# Mutating a minibinder against 7,8-dihydroneopterin aldolase

The target is bacterial 7,8-dihydroneopterin aldolase.

Target sequence: MIIKINEIQLFGYHGLYEEEKENGQNFIISLSIDIDYMDNNDKIENTLDYTKILNEVKDTFNQKRYNLIESLAVAISDNLMTNKKIKSLDISIKKESPPIDAKLSSVEVNLRKIR

Starting binder sequence: SKEEKLERARAQNLELYKMAFGAPRDIRDEAQEVFAKFFSVQREARNGGFSEERARELLRDIAEMQRLVRAAQ

Structure prediction before any mutation:
Amino acid sequence: MIIKINEIQLFGYHGLYEEEKENGQNFIISLSIDIDYMDNNDKIENTLDYTKILNEVKDTFNQKRYNLIESLAVAISDNLMTNKKIKSLDISIKKESPPIDAKLSSVEVNLRKIR
Amino acid sequence: SKEEKLERARAQNLELYKMAFGAPRDIRDEAQEVFAKFFSVQREARNGGFSEERARELLRDIAEMQRLVRAAQ
């Protein structure tokens, strides 16, 4: 079963450019999580706790500054994959306001982790 | 000036972000609301302007959030 948690919006100072370190920007994080869905007996302990996943993403995002959003994606995905119910995970991280001399709406990194 | 207030807000928001690294989760979540306002004001400034009242409100919110973070330590 695929569970999607889309467009988690967090502000941070992640990035290598000086403008990113000085001004910060919004990051948009989306998750696609594959779990082995069996009879969960309508109990939260038998399935994926979305609040716990969201809190883990926020905790990892907020505990330090990353130069590369690839590194942030790896850190978040590694922490989430400690949950043994997760068979695979896709994470997307977008920068909303990249300081690039071009007309573009975002810069995005995608990462897939498989157990 | 409003531009000076925005420049001060930029410096203070970065300080707040660093202060919040060790804060409890509920405090970090509250700080994110202040960061969202800061980002909004920065975007307004790039796209045609922002009011002095918005800048004053932002500075007050950042200062109050800094106080809350310090109190939580």
């Amino acid at each position: 079963m695929i569970i999607k948690i889309n467009e988690i919006q967090l502000f941070g100072y992640h990035g290598l450019y000086e403008e990113e370190k000085e001004n910060g920007q919004n990051f948009i994080i989306s998750l696609s999580i594959d779990i082995d869905y069996m009879d969960n007996n309508d109990k939260i302990e038998n399935t994926l706790d979305y609040t716990k996943i969201l809190n883990e993403v926020k905790d990892t995002f907020n505990q330090k500054r990353y130069n590369l959003i690839e590194s942030l994606a790896v850190a978040i995905s590694d922490n989430l994959m400690t949950n043994k119910k997760i068979k695979s995970l896709d994470i997307s991280i977008k920068k909303e306001s990249p300081p690039i001399d071009a007309k573009l709406s975002s810069v995005e990194v995608n990462l897939r982790k498989i157990r | 000036s409003k531009e000076e207030k925005l420049e001060r807000a930029r410096a203070q928001n970065l300080e707040l972000y660093k202060m919040a690294f060790g804060a409890p989760r509920d405090i970090r979540d509250e700080a994110q609301e202040v960061f969202a306002k800061f980002f909004s004001v920065q975007r307004e400034a790039r796209n045609g302007g922002f009011s002095e009242e918005r800048a004053r409100e932002l500075l007050r919110d950042i200062a109050e959030m800094q106080r809350l973070v310090r109190a939580a330590q």

All structures and binding changes described here are computational predictions, not experimental observations.

1. The first design mutates the starting binder from N to A at position 13, F to L at position 35 and F to G at position 39. It is predicted to boost binding greatly. In helix 1, A13 gives up a hydrogen bond to target Y13. In helix 2, L35 still rests on target F11, while G39 sheds most of the old ring's packing against target F11, Q25 and N26. Binder A36 now meets target Q9 and forms a backbone hydrogen bond to target N26. Less bulk may let the helix settle closer, though this design cannot separate the three mutations. It becomes the parent, the best design so far and the basis for further mutations.

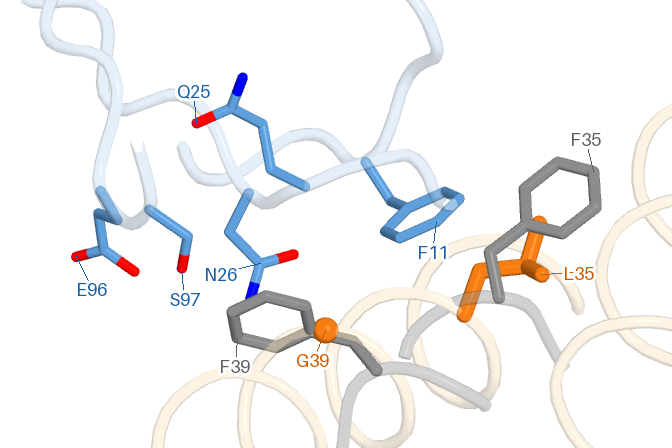
F39G and F35L near target F11, Q25, N26, E96 and S97, with old side chains gray, new ones orange and target residues blue. The close-ups each come from a single predicted structure, whose polar contacts are dashed; a bond that most other predictions lack is treated as absent in the text.

2. Mutating K to E at position 18, in helix 1, is predicted to diminish binding. Neither residue makes a lasting contact with the target, so direct contacts do not explain the result. Elsewhere, binder F21 gains packing on target K64, but binder R10 loses its packing on target N23, and binder A36 its contacts with target Q9 and N26. The charge reversal may act indirectly. The parent keeps K18.

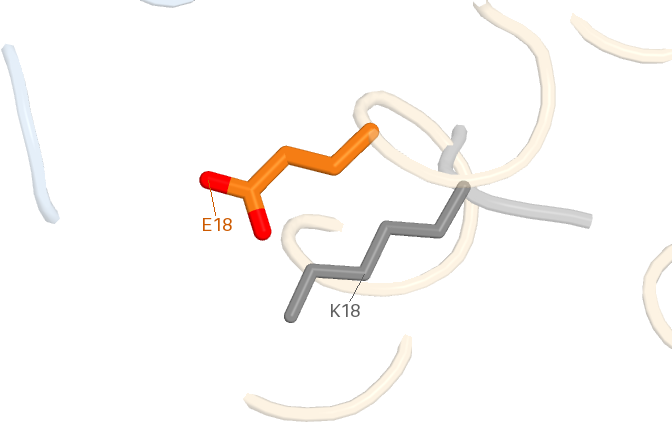
K18E, with no target residue near enough to be drawn.

3. The design with A to W at position 36, in helix 2, is superior by the score. Alanine packs only against target Q9, whereas tryptophan spreads across the target's strand residues Q9, L10, N26, F27 and I28 and retains the backbone hydrogen bond to N26. The broad indole ring probably covers surface that a methyl group leaves open, outweighing a lost hydrogen bond between binder R10 and target N23. This design becomes the parent.

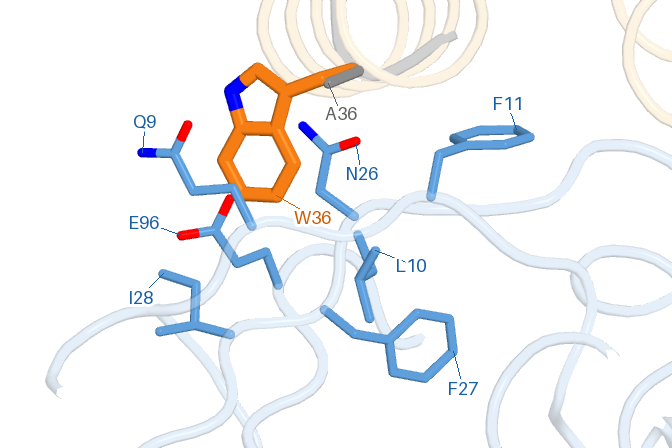
A36W beside target Q9, L10, F11, N26, F27, I28 and E96.

4. Changing R to G at position 28, in helix 2, is predicted to leave binding about the same. The arginine only grazes target D59 in the parent, and glycine has no persistent contact, so there appears to be little to lose. The parent retains R28.

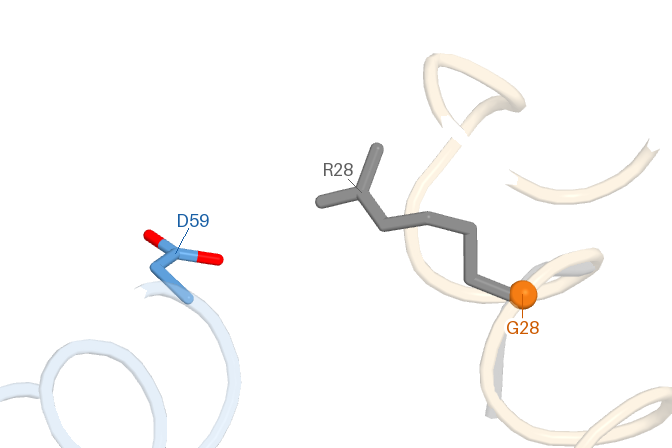
R28G near target D59.

5. The mutation G to F at position 39 is predicted to destabilize the complex severely. The restored ring again lies against target F11, Q25 and N26, where glycine makes little contact. Despite some gains elsewhere, binder W36 loses its backbone hydrogen bond to target N26 and its packing on target I28, and binder R25 loses its hydrogen bond to target N55. The ring probably acts as a wedge, making contacts at its neighbors' expense. G39 stays.

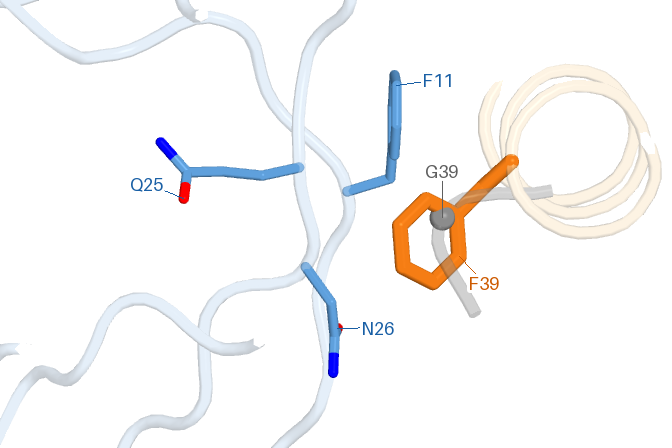
G39F beside target F11, Q25 and N26.

6. This design combines A to E at position 13, R to H at position 25 and D to N at position 29, and is far inferior by the score. E13 leans on target F11, while binder Q32 stops packing there. In helix 2, H25 and N29 trade salt bridges for hydrogen bonds with target D59 and K58, respectively, and H25 lacks arginine's hydrogen bond to target N55. Binder R43 gains a salt bridge to target E96. Lost charge pairing or a carboxylate against an aromatic ring could be costly, but the design does not distinguish them. The parent stands.

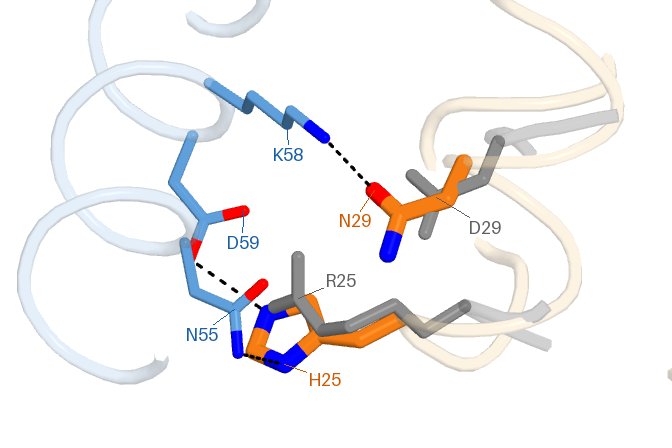
R25H and D29N near target N55, K58 and D59.

7. Together, A to V at position 11, S to A at position 40 and Q to R at position 42 have little predicted effect on binding. Position 11 makes no regular contact in either form. A40 lacks the hydroxyl that can bond to target N26, and R42 stays against target N23 but drops the hydrogen bonds to the backbone of target N23 and G24. These bonds seem dispensable, unless the mutations offset one another. None is carried forward.

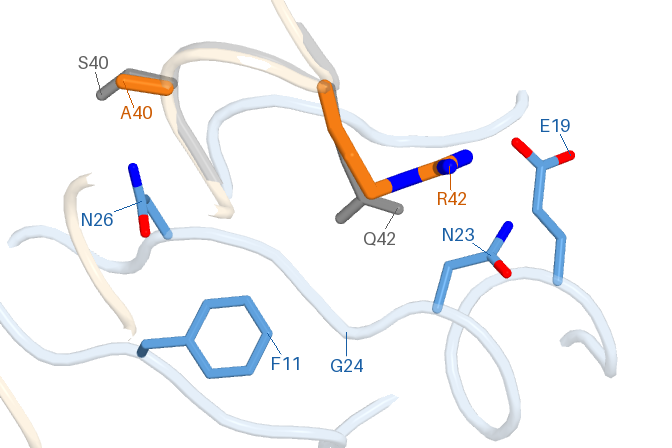
Q42R and S40A with target F11, E19, N23, G24 and N26.

8. With L to W at position 14, F to T at position 21 and S to T at position 40, the design is level with the parent by the score. W14 reproduces leucine's packing and backbone hydrogen bond with target Y13. T21 gives up only a glancing contact with target N62, and T40, which also carries a hydroxyl, preserves the hydrogen bond to target N26. The similar contacts plausibly explain the tie, and the parent is unchanged.

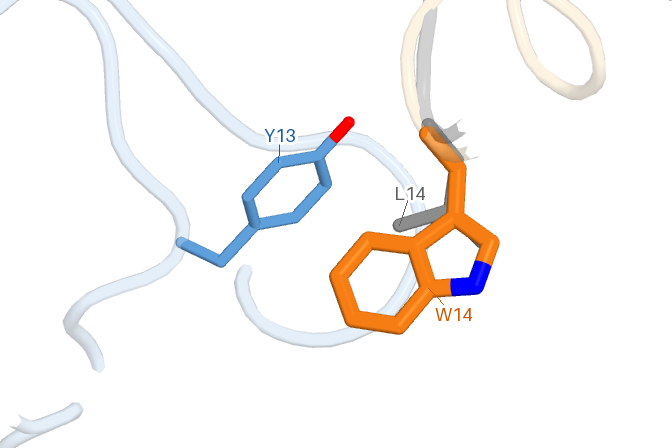
L14W beside target Y13.

9. Mutating R to V at position 46, in helix 2, is predicted neither to stabilize nor to destabilize the complex appreciably. Arginine forms a salt bridge with target E19 and a hydrogen bond to the backbone of target P98, and the short, nonpolar valine loses both. Such polar contacts may gain little over contact with water. R46 remains.

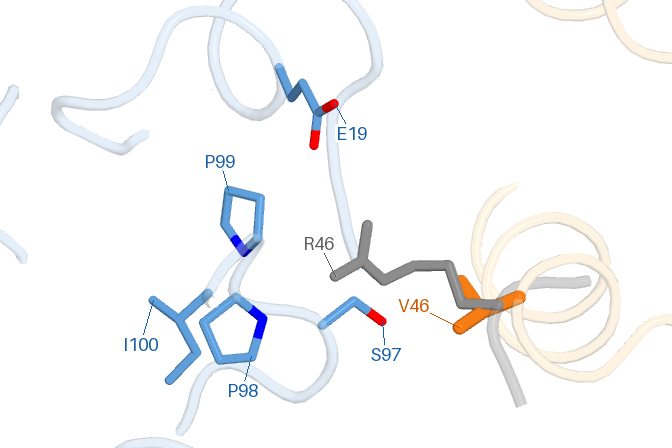
R46V near target E19, S97, P98, P99 and I100.

10. The mutation R to N at position 10, in helix 1, leaves predicted binding essentially unchanged. Both side chains sit against target N23, and the asparagine amide adds a hydrogen bond to it. A long, positively charged side chain therefore seems unnecessary here, but the new bond brings no evident benefit. The parent keeps R10.

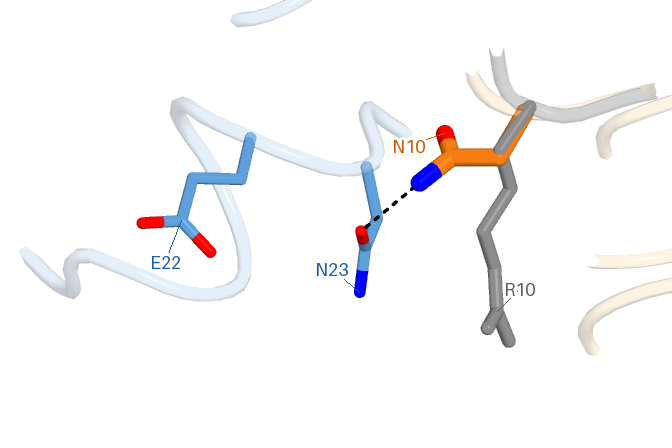
R10N beside target E22 and N23.

11. On its own, D to N at position 29 is comparable to the parent by the score. The salt bridge with target K58 becomes a hydrogen bond, so a neutral polar partner appears sufficient for this lysine. This suggests that the large loss in design 6 involves E13, H25 or the combination of mutations, rather than N29 alone. D29 is retained.

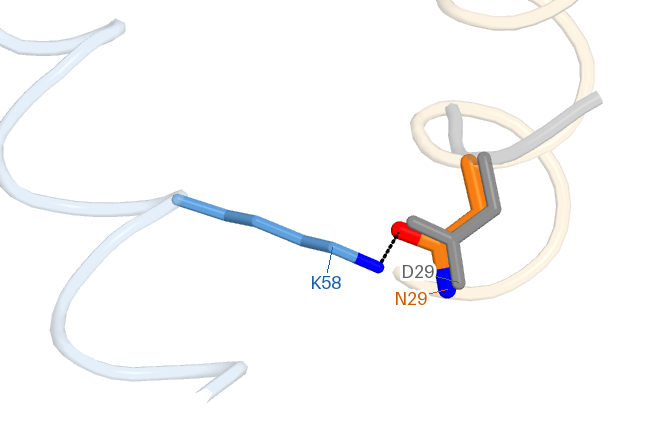
D29N beside target K58.

12. Changing Y to R at position 17, in helix 1, is predicted to make little difference to binding. Tyrosine covers target G12 and Y13, while arginine packs against only Y13. Binder L14 also loses its backbone hydrogen bond to target Y13, and binder Q32 its packing on target F11. The contacts do not explain why these losses are tolerated. Y17 stays.

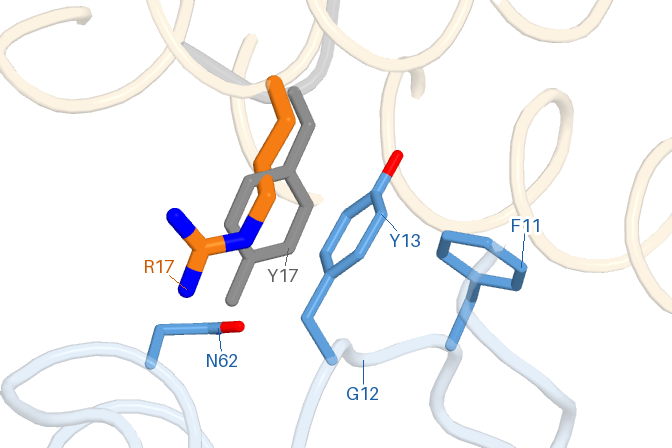
Y17R with target F11, G12, Y13 and N62.

13. A design with Q to N at position 32, F to Y at position 38 and R to Q at position 46 is predicted to form a complex about as stable as the parent's. N32 stops packing on target F11 but bonds to the backbone of target Q9 as well as F11. Y38 keeps a ring on target F11 and bonds to the backbone of target N23, while binder Q42 loses its bonds to target N23 and G24. Q46 exchanges arginine's polar contacts for packing on target S97. Gains and losses may cancel, and the parent is kept.

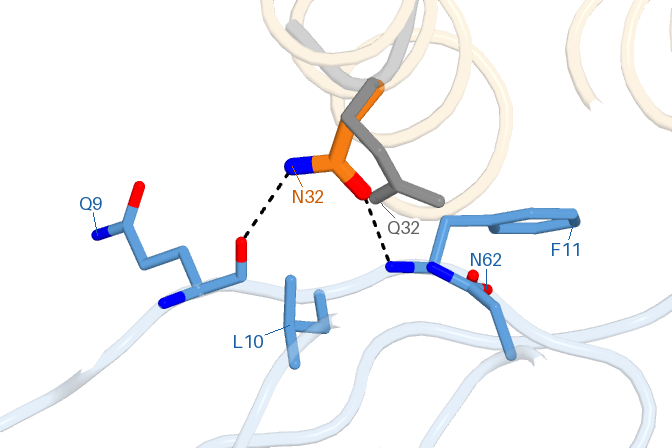
Q32N near target Q9, L10, F11 and N62.

14. Combining R to D at position 10, W to S at position 36 and F to Q at position 38 is predicted to diminish binding sharply. D10 no longer rests on target N23, S36 forfeits tryptophan's coverage of the target strands, and Q38 only brushes target F11 and Y13. The binder shifts, gaining helix 1 contacts with target Q63, K64 and R65 while losing polar links to target N26, N55 and K58. Given design 3, removing W36 probably contributes, though its share is not isolated. All three mutations are discarded.

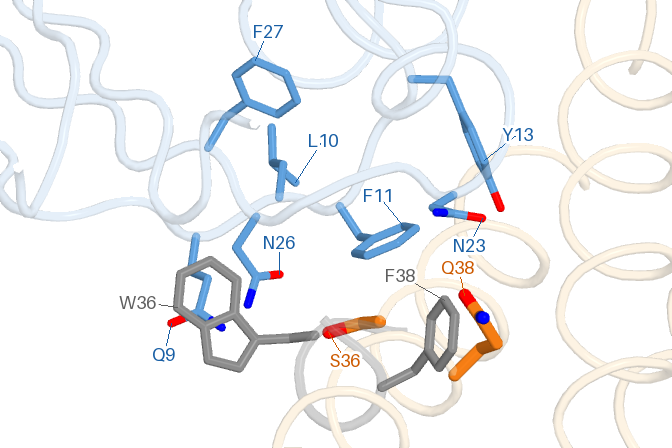
W36S and F38Q with target Q9, L10, F11, Y13, N23, N26 and F27.

15. The design with W to Y at position 36 roughly matches the parent by the score. Tyrosine keeps the packing on target Q9, L10 and N26 and the backbone hydrogen bond to N26, but not the packing on target F27 and I28. Binder R46 gains contact with target P99. A smaller aromatic ring apparently covers enough of this patch. W36 remains in the parent.

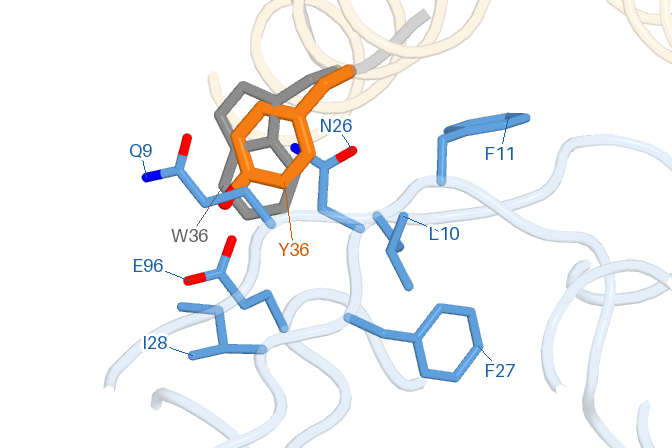
W36Y beside target Q9, L10, F11, N26, F27, I28 and E96.

16. Mutating F to Y at position 21, in helix 1, has no appreciable effect on predicted binding. Phenylalanine scarcely reaches target N62, whereas tyrosine packs against target N62 and Q63. Since threonine is also tolerated in design 8, this position seems to contribute little. The parent keeps F21.

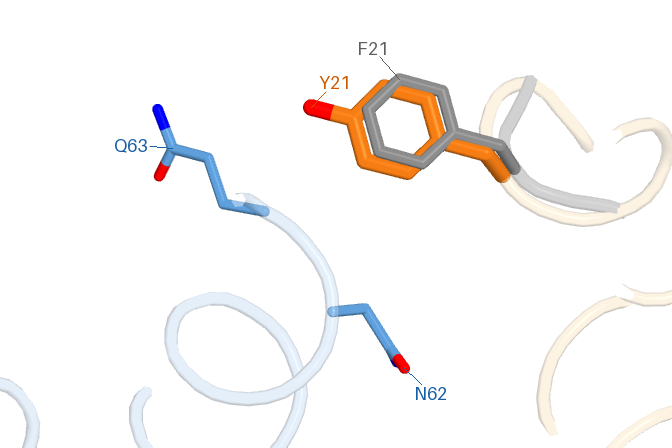
F21Y near target N62 and Q63.

The best design overall is design 3, which carries A13, L35, W36 and G39. It is far superior to the starting binder by the score, and its interface is predicted with confidence.

Final binder sequence: SKEEKLERARAQALELYKMAFGAPRDIRDEAQEVLWKFGSVQREARNGGFSEERARELLRDIAEMQRLVRAAQ

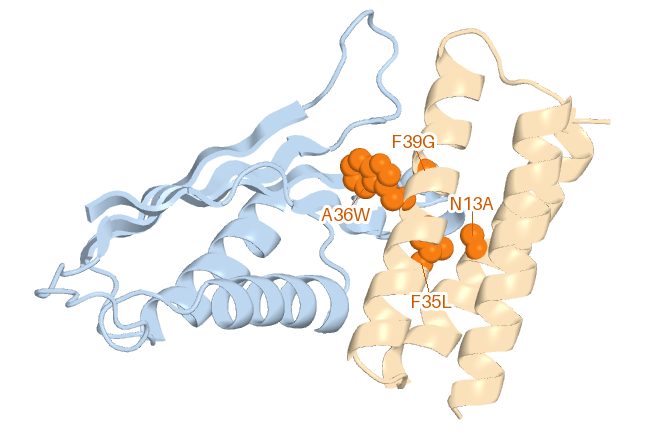
The final complex, with the target pale blue, the binder pale orange and side chains that differ from the start as orange spheres.

The predictions favor a binder whose second helix fits closely against the target strands around Q9 to F11 and N26 to I28. The clearest preferences are an aromatic side chain, W or Y, at binder position 36 and glycine rather than phenylalanine at position 39. In the best model, binder Q32, L35 and F38 pack around target F11, binder L14 and Y17 cover target Y13, and binder R25 pairs with target D59, although their individual importance is less certain. Binder position 29 can meet target K58 with either D or N, and positions 10, 17, 21, 28 and 46 each tolerate a single substitution. The predictions disfavor a bulky ring at position 39, glutamate at position 18, the combination of E13, H25 and N29, and polar replacements for the rings at 36 and 38 together with D10.